# Reading a nanobody interface on a STAS domain

A lone phenylalanine marks this site on the target, a bacterial STAS domain-containing protein. It belongs to a helical surface rich in leucines and serines, bordered by loops that carry charged residues.

Target sequence: MAIWSTAASGGELTIKIQGRFDFSAHQEFRDAYEKVKDDPKTYVVDMKETTYLDSSALGMLLLLRDHAGGDNSQIEIVNCNPDVKKILTISNFEQLFTIR

Starting nanobody: QVQLQESGGGLVQAGGSLRLSCTTSGFLDIILESSWFRQAPGEEREFVGAIDDLVDRTDYADSVKGRFTISRDNAKNTFYLQMNSLKTEDTAVYYCARDLLTPRGRLYAVWGQGTQVTVSS

Here is the predicted structure of the unmutated complex.
Amino acid sequence: MAIWSTAASGGELTIKIQGRFDFSAHQEFRDAYEKVKDDPKTYVVDMKETTYLDSSALGMLLLLRDHAGGDNSQIEIVNCNPDVKKILTISNFEQLFTIR
Amino acid sequence: QVQLQESGGGLVQAGGSLRLSCTTSGFLDIILESSWFRQAPGEEREFVGAIDDLVDRTDYADSVKGRFTISRDNAKNTFYLQMNSLKTEDTAVYYCARDLLTPRGRLYAVWGQGTQVTVSS
């Protein structure tokens, strides 16, 4: 499991999650969006290499959403495999995040 | 408006078994996690175990691993704690709890009222 972020010009922060996204990733995920140079305008959570997601991970995504402005946040979740996508869909996360 | 009610507590001899039930009633949001806690007299409430409702992963406190099992029956809005090989130190009030998510993204917990389990030697 590894989580890192890359800031782009224009205020976009991409957070990449490799492997299992469960509670053990808690500190690394928080650091990825809190320890940035400038406050991002938009966030991309790239799950291309994410193999597993559980209810703890949903909680961590909700904490990111609160950090990013709640109802005013602009967060995309991208490249989910079918199993991860299914969990996000069952949880109605499409109402809270842009999932593509 | 969501309510949890435990049942199945009682008196049992050491080495025996007991099954607790936790039934959910009222308007249901999305259930993320279902858990059991216990509190002995004079002690702080302690975690017993949980099931992740999304992926069916269970986790248990070390003190109950191999003896307790959590399961659920979604058709009955109920989840269970099967307690085997009971010891006197398992004597406590047992509470169920569920973590829920509203459609607008608010996470909250609901707790039951508790059920007494007494293990006699």
């Amino acid at each position: 499991m590894a989580i890192w972020s890359t800031a782009a010009s224009g205020g976009e922060l991409t957070i990449k999650i490799q492997g299992r996204f469960d509670f053990s990733a808690h500190q690394e995920f928080r650091d990825a969006y809190e320890k940035v140079k400038d406050d991002p305008k938009t966030y991309v959570v790239d799950m291309k290499e994410t193999t597993y997601l559980d209810s703890s991970a949903l909680g961590m995504l909700l904490l990111l959403r609160d950090h990013a402005g709640g109802d005013n946040s602009q967060i995309e979740i991208v490249n989910c495999n079918p199993d991860v996508k299914k969990i996000l869909t069952i949880s109605n996360f499409e109402q809270l995040f842009t999932i593509r | 408006q969501v309510q949890l009610q435990e049942s199945g507590g009682g008196l049992v001899q050491a080495g025996g078994s007991l099954r607790l039930s936790c039934t959910t009633s009222g308007f249901l949001d999305i259930i993320l996690e279902s858990s059991w806690f216990r509190q002995a007299p004079g002690e702080e409430r302690e975690f017993v175990g949980a099931i992740d409702d999304l992926v069916d992963r269970t986790d248990y406190a070390d003190s109950v691993k191999g003896r307790f099992t959590i399961s659920r029956d979604n058709a009955k809005n109920t989840f269970y704690l099967q307690m085997n090989s009971l010891k006197t130190e398992d004597t406590a009030v047992y509470y169920c709890a569920r973590d829920l998510l509203t459609p607008r993204g608010r996470l909250y917990a609901v707790w039951g009222q508790g059920t007494q389990v007494t293990v006699s030697s």

All structures and binding outcomes here are computed rather than measured. Residues are numbered sequentially along each chain, not by an antibody scheme.

At the start, the binder's Ile30 in CDR1 rests against target Ser91 and Asn92. In CDR2, Asp52, Leu54, Val55 and Arg57 gather around target Asp54 and Ser55. In CDR3, Leu101 meets the phenylalanine, target Phe93, and Arg104 forms a salt bridge with target Asp71.

Each mutant carries substitutions in the binder and is compared with the reference, the best design so far, from which it is made.

## 1. L107I

Q: Leu107 in CDR3 has no lasting contact with the target. Is L107I bad news for binding?

A: No, good news: predicted binding rises, and this mutant becomes the reference. Ile107 lies against target Leu62, and binder Leu32 now meets target Ser55. Branching nearer the backbone may place the hydrophobic side chain better against the helix.

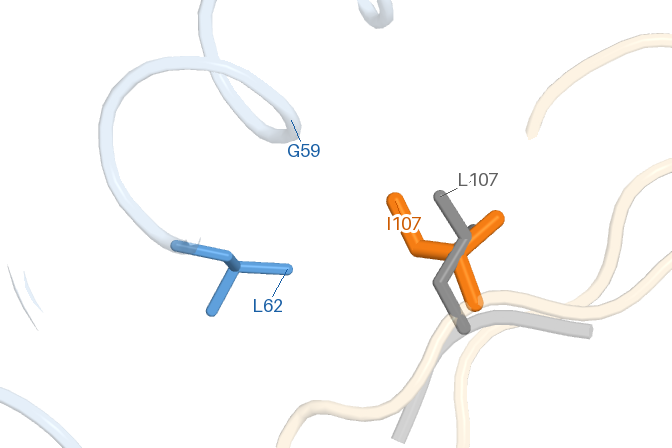
L107I beside target Gly59 and Leu62, with the old side chain gray, the new one orange and target residues blue. The close-ups each come from a single predicted structure, whose polar contacts are dashed; the text goes by what most predictions agree on, which may be fewer bonds.

## 2. L101I

Q: In the reference, Leu101 of CDR3 only grazes target Leu62, Ser91 and Phe93. Would L101I be a gain or a loss?

A: A large predicted loss, so leucine stays. The mutant has no reliable modelled position on the target. Since the two side chains are isomers, shape probably matters here, even though the contacts are light.

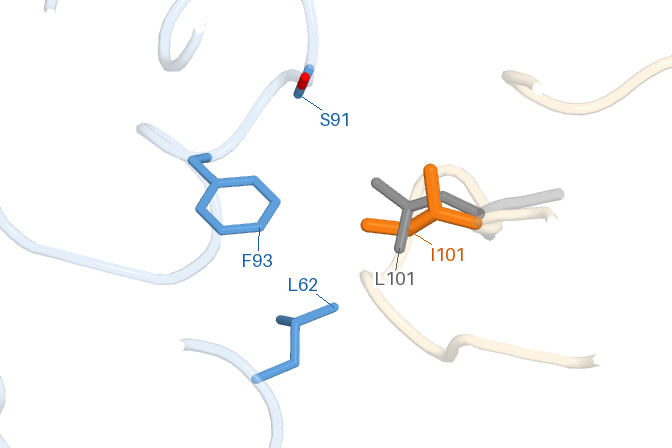
L101I with target Leu62, Ser91 and Phe93.

## 3. V55F

Q: Val55 in CDR2 sits against target Asp54. Would swapping in V55F be an upgrade?

A: No, a steep predicted downgrade, and valine is kept. No convincing bound arrangement emerges. An aromatic ring may be too bulky to fit beside this target loop.

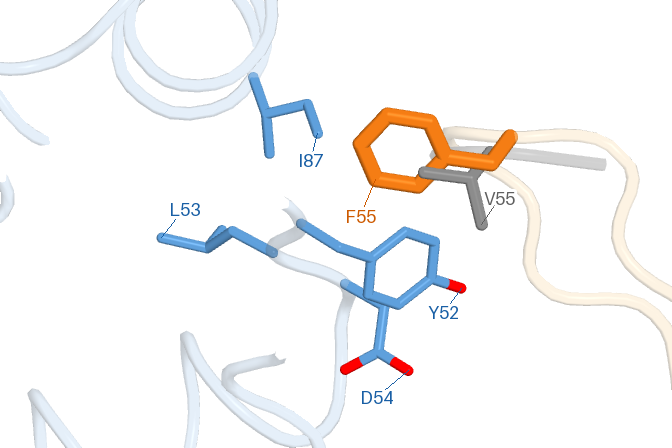
V55F laid onto the reference pose, near target Tyr52, Leu53, Asp54 and Ile87.

## 4. L32H/L101V

Q: Leu32 in CDR1 touches target Ser55, while binder Leu101 brushes target Leu62, Ser91 and Phe93. After L32H/L101V, does the binder attach better?

A: No, it is predicted to attach far less well, and its placement becomes uncertain. Histidine adds polarity and valine shortens the reach, so either could be responsible. The reference stands.

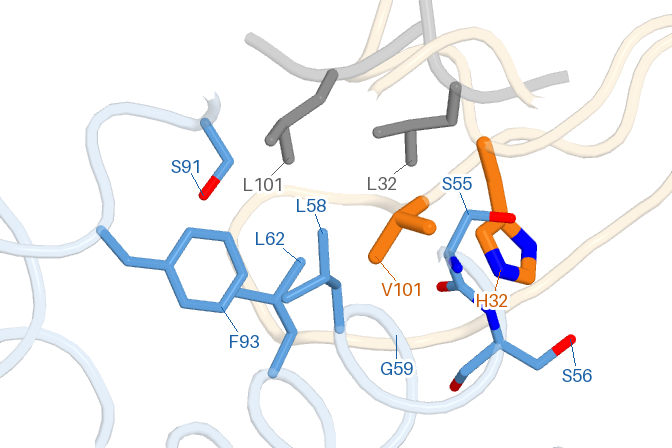
L32H/L101V with target residues including Ser55, Leu62, Ser91 and Phe93.

## 5. G105F

Q: Gly105 in CDR3 makes only faint contact with target Leu62 and Leu96. Would G105F hurt the binder's grip?

A: No, it improves the predicted grip and is carried into the reference. Phe105 settles against target Asn92, Phe93, Gln95 and Leu96. Binder Ile30 loses its contact with target Asn92, and the salt bridge from Arg104 to target Asp71 disappears. Covering a partly hydrophobic patch with a ring, where glycine offers no side chain, apparently outweighs both losses.

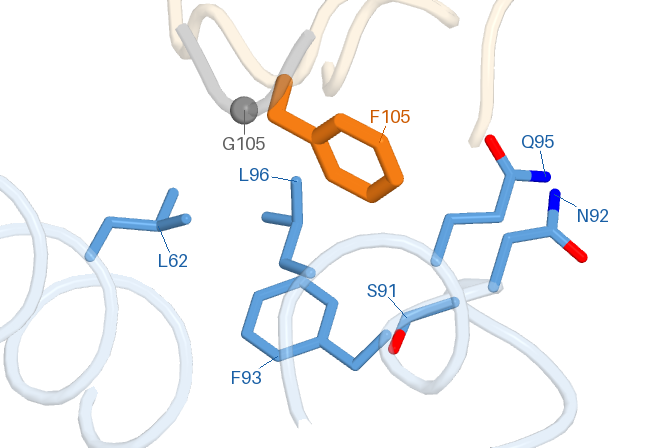
G105F with target residues including Asn92, Phe93, Gln95 and Leu96.

## 6. L32I/L54D

Q: Binder Leu32 meets target Ser55, and Leu54 in CDR2 meets target Ser55 and Leu58. Does L32I/L54D weaken binding?

A: Yes, the prediction falls sharply, with no dependable complex, and neither substitution is kept. An aspartate may be unwelcome beside a target leucine and near the acidic target Asp54, but the altered branching at position 32 could also contribute.

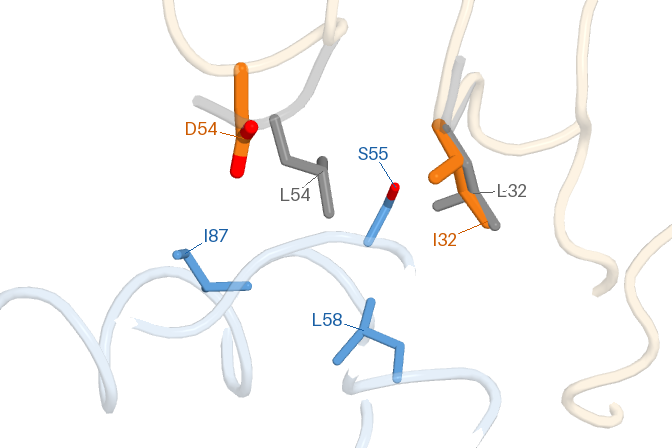
L32I/L54D laid onto the reference pose, with target Ser55, Leu58 and Ile87.

## 7. L32Y

Q: Binder Leu32 leans on Ser55 in a target helix. Is L32Y bad news for binding?

A: Yes, predicted binding suffers badly, so leucine remains. The binder finds no clear place on the target. Tyrosine is longer and more rigid than leucine and has a polar tip, any of which may suit this spot poorly.

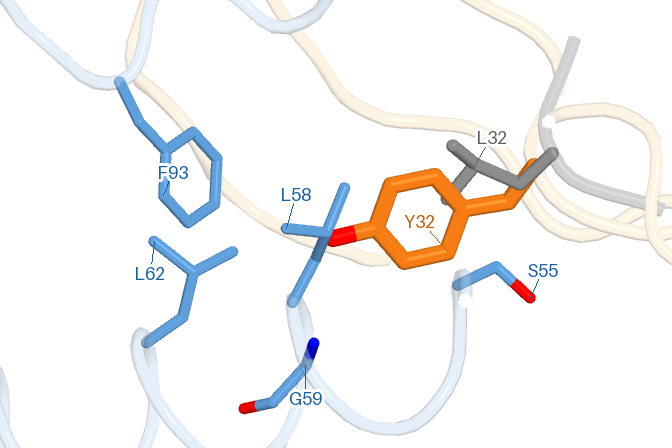
L32Y with target residues including Ser55, Leu58 and Gly59.

## 8. F105Y

Q: Binder Phe105 covers target Asn92, Phe93, Gln95 and Leu96. Would F105Y be a gain or a loss?

A: A heavy predicted loss, leaving the reference unchanged. There is no trustworthy bound structure to inspect. The only addition is a hydroxyl, which may crowd the patch or be stripped of water without finding a hydrogen-bond partner.

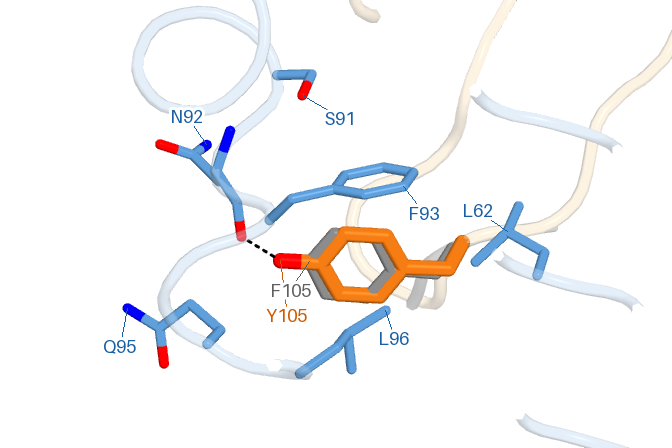
F105Y with target residues including Ser91, Asn92, Phe93 and Leu96.

## 9. F105T/I107L

Q: Binder Phe105 lies on the patch around target Phe93, and binder Ile107 on target Leu62. Would F105T/I107L be an upgrade?

A: No, a major predicted downgrade with no settled pose, and both substitutions are dropped. Threonine offers much less nonpolar surface than the ring, and I107L undoes an earlier gain. Both plausibly cost something, though their shares cannot be separated.

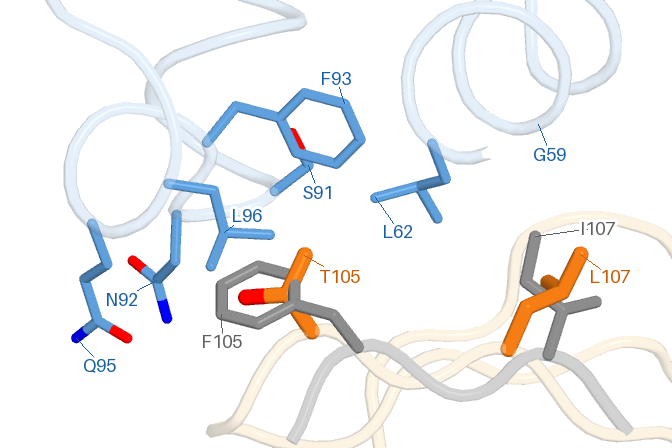
F105T/I107L with target residues including Gly59, Leu62, Phe93 and Leu96.

## 10. L32Q/F105I

Q: Binder Leu32 touches target Ser55, and Phe105 rests on target Asn92, Phe93, Gln95 and Leu96. After L32Q/F105I, does the binder attach better?

A: No, computed attachment is far poorer, and the reference holds. The binding geometry is left unresolved. Glutamine makes one contact polar while isoleucine removes a flat ring from another, and either might explain the drop.

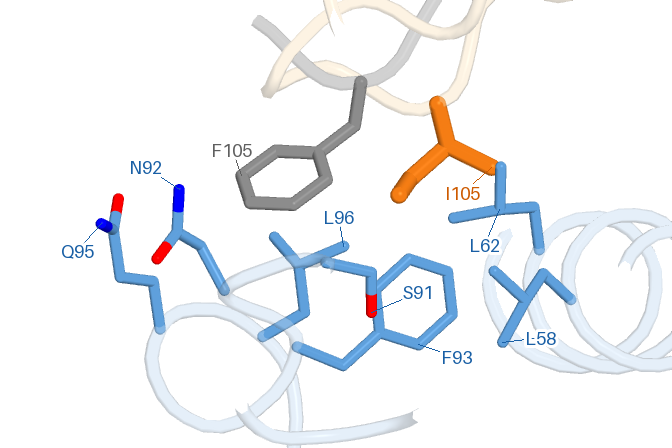
The F105I substitution laid onto the reference pose, near target Leu62, Asn92, Phe93 and Leu96.

## 11. R57S/L101K

Q: Arg57 in CDR2 forms a salt bridge with target Asp54 and a hydrogen bond with target Tyr52, while lying near the like-charged target Arg20. Binder Leu101 skims target Leu62, Ser91 and Phe93. Would R57S/L101K hurt the grip?

A: Yes, it greatly weakens predicted binding and is set aside. No credible docking remains. Serine cannot supply the salt bridge, and lysine brings a charge toward hydrophobic residues. Either cost could exceed any relief from repulsion by target Arg20.

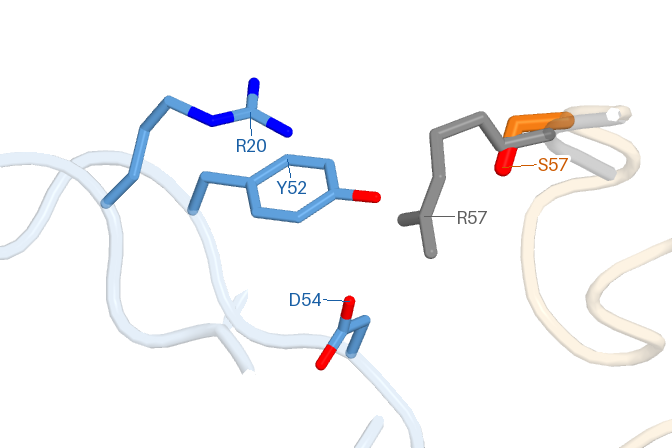
The R57S substitution laid onto the reference pose, with target Arg20, Tyr52 and Asp54.

## 12. L54I/F105W

Q: Binder Leu54 contacts target Ser55 and Leu58, and Phe105 occupies the patch around target Phe93. Does L54I/F105W weaken binding?

A: Yes, by a wide predicted margin, so neither is adopted. Ile54 keeps target Ser55 and trades Leu58 for Ile87. Trp105 retains the patch, reaches target Leu62 and hydrogen-bonds to the backbone of target Ser91, while binder Ile30 loses that serine. These contacts do not readily explain the drop, and show that touching more residues need not help.

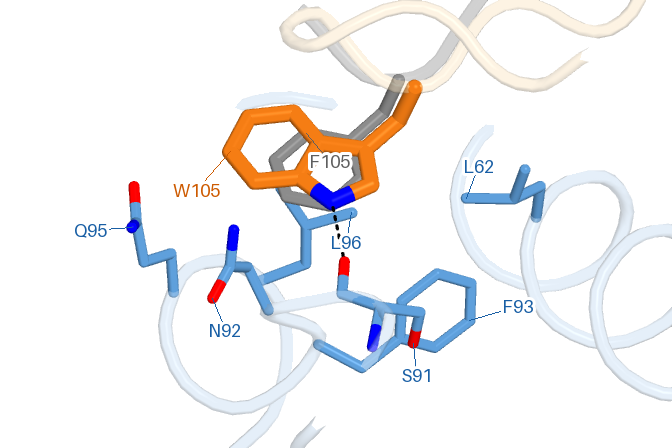
The F105W substitution with target residues including Leu62, Ser91, Phe93 and Leu96.

## 13. F105V

Q: Binder Phe105 spans target Asn92, Phe93, Gln95 and Leu96. Is F105V bad news for binding?

A: Yes, predicted binding suffers, though less than with tyrosine, and phenylalanine stays. Val105 touches target Leu62, Asn92, Phe93 and Leu96 but misses Gln95. Binder Leu101 takes over from Ile30 against target Ser91. A small hydrophobic side chain seems to do only part of the ring's job.

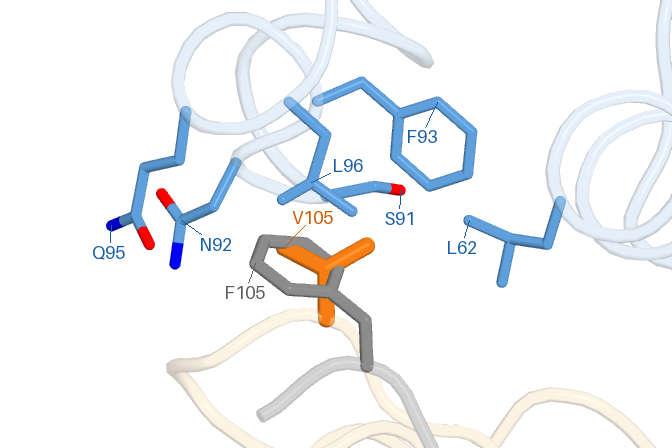
F105V with target residues including Leu62, Phe93, Gln95 and Leu96.

## 14. I107F

Q: Binder Ile107 sits against target Leu62. Would I107F be a gain or a loss?

A: A large predicted loss, so isoleucine is retained. Phe107 still meets target Leu62 and adds Gly59, so the contacts alone give no explanation. The ring may fit awkwardly this close to the helix.

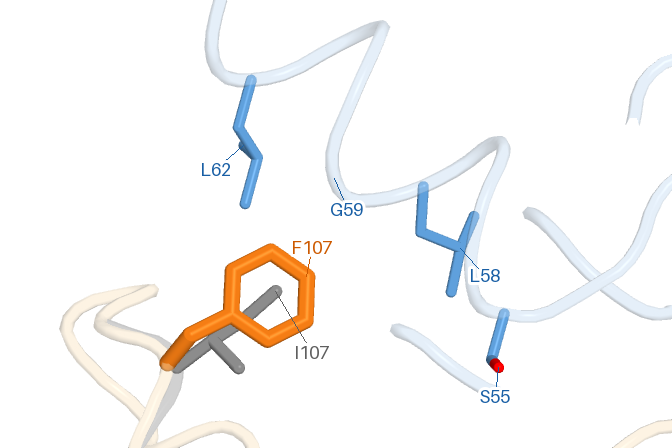
I107F with target Ser55, Leu58, Gly59 and Leu62.

## 15. F105S

Q: Binder Phe105 has target Phe93 and Leu96 as its hydrophobic partners. Suppose F105S is swapped in: is that an upgrade?

A: No, a severe predicted downgrade, and the reference is unchanged. The binder can no longer be placed with confidence. Small, polar serine probably leaves those partners uncovered.

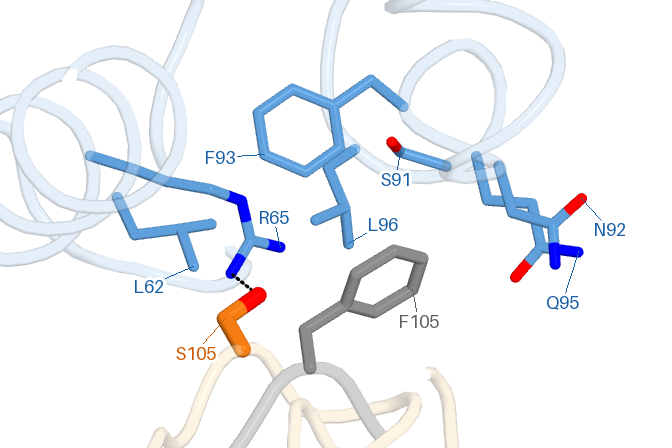
F105S with target residues including Leu62, Arg65, Phe93 and Leu96.

## 16. F105D

Q: Binder Phe105 also touches the polar target residues Asn92 and Gln95. After F105D, does the binder attach better?

A: No, it is expected to attach much less well and is not kept. The modelled complex is too uncertain to read. Burying a carboxylate against target Phe93 and Leu96 is likely costly, whatever polar groups lie nearby.

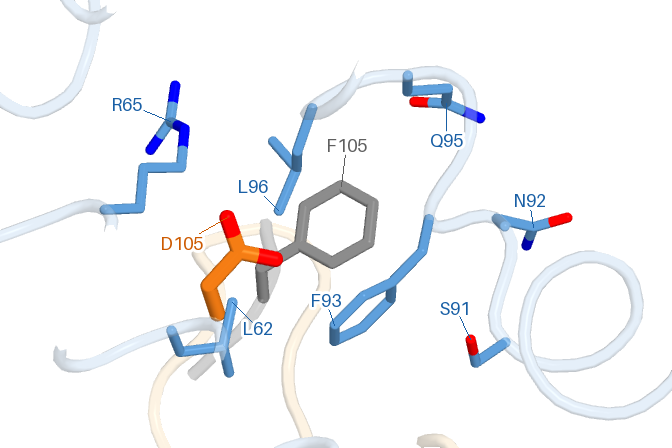
F105D laid onto the reference pose, near target Arg65, Asn92, Phe93, Gln95 and Leu96.

## 17. I30L/D53E

Q: Ile30 in CDR1 rests on target Ser91, while Asp53 in CDR2 has no stable target contact. Would I30L/D53E hurt the grip?

A: No, the predicted grip improves, and both substitutions enter the reference. Leu30 reaches target Ile90 as well as Ser91, while Glu53 still has no steady partner. Binder Leu101 firms up against target Ser91, and binder Leu54 shifts from target Leu58 to Ile87. The new hydrophobic contact at position 30 is a plausible reason, but neither substitution is tested alone.

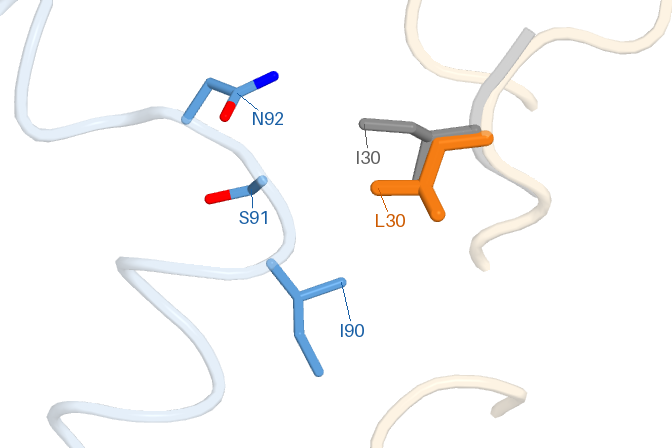
The I30L substitution with target Ile90, Ser91 and Asn92.

## What this target wants from a binder

The best design is mutant 17, which carries I30L/D53E/G105F/L107I. Its predicted binding is far better than that of the start, and its interface is modelled with moderate confidence.

Final sequence: QVQLQESGGGLVQAGGSLRLSCTTSGFLDLILESSWFRQAPGEEREFVGAIDELVDRTDYADSVKGRFTISRDNAKNTFYLQMNSLKTEDTAVYYCARDLLTPRFRIYAVWGQGTQVTVSS

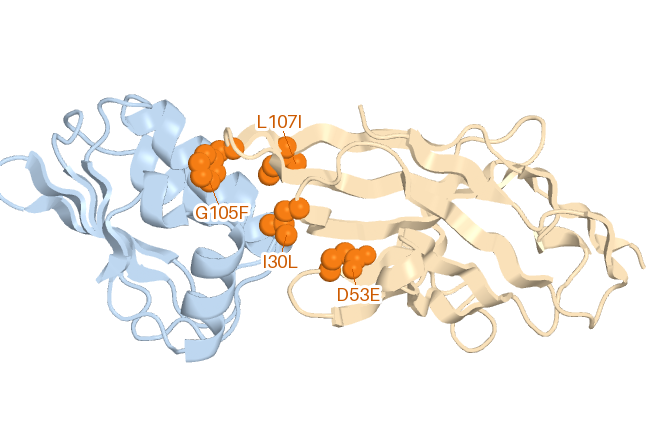
The whole final complex, with the target pale blue, the binder pale orange and side chains that differ from the start as orange spheres.

The predictions favor hydrophobic side chains of particular shapes against the target's helices. In CDR3, that means phenylalanine at 105 over target Asn92, Phe93, Gln95 and Leu96, isoleucine at 107 on target Leu62, and leucine at 101 beside target Ser91. Leucines at binder positions 30, 32 and 54 cover target Ser55, Ile87, Ile90 and Ser91 between them, although the evidence for 30 and 54 comes only from paired substitutions.

Around the target's Asp54 loop, the favored design keeps a compact Val55 and a set of polar contacts. Binder Arg57 pairs with target Asp54 and hydrogen-bonds to target Tyr52, and binder Asp52 hydrogen-bonds to target Ser55. Arg57 is changed only as part of a pair and Asp52 is never varied, so their importance is inferred mainly from the modelled structure.

The predictions argue against aromatic rings at binder positions 32, 55 and 107, against isoleucine at 101, and against smaller, polar or charged replacements for Phe105. Even a shifted methyl group or an added hydroxyl can sharply lower predicted binding, so the fit of each side chain appears to matter as much as its chemical class.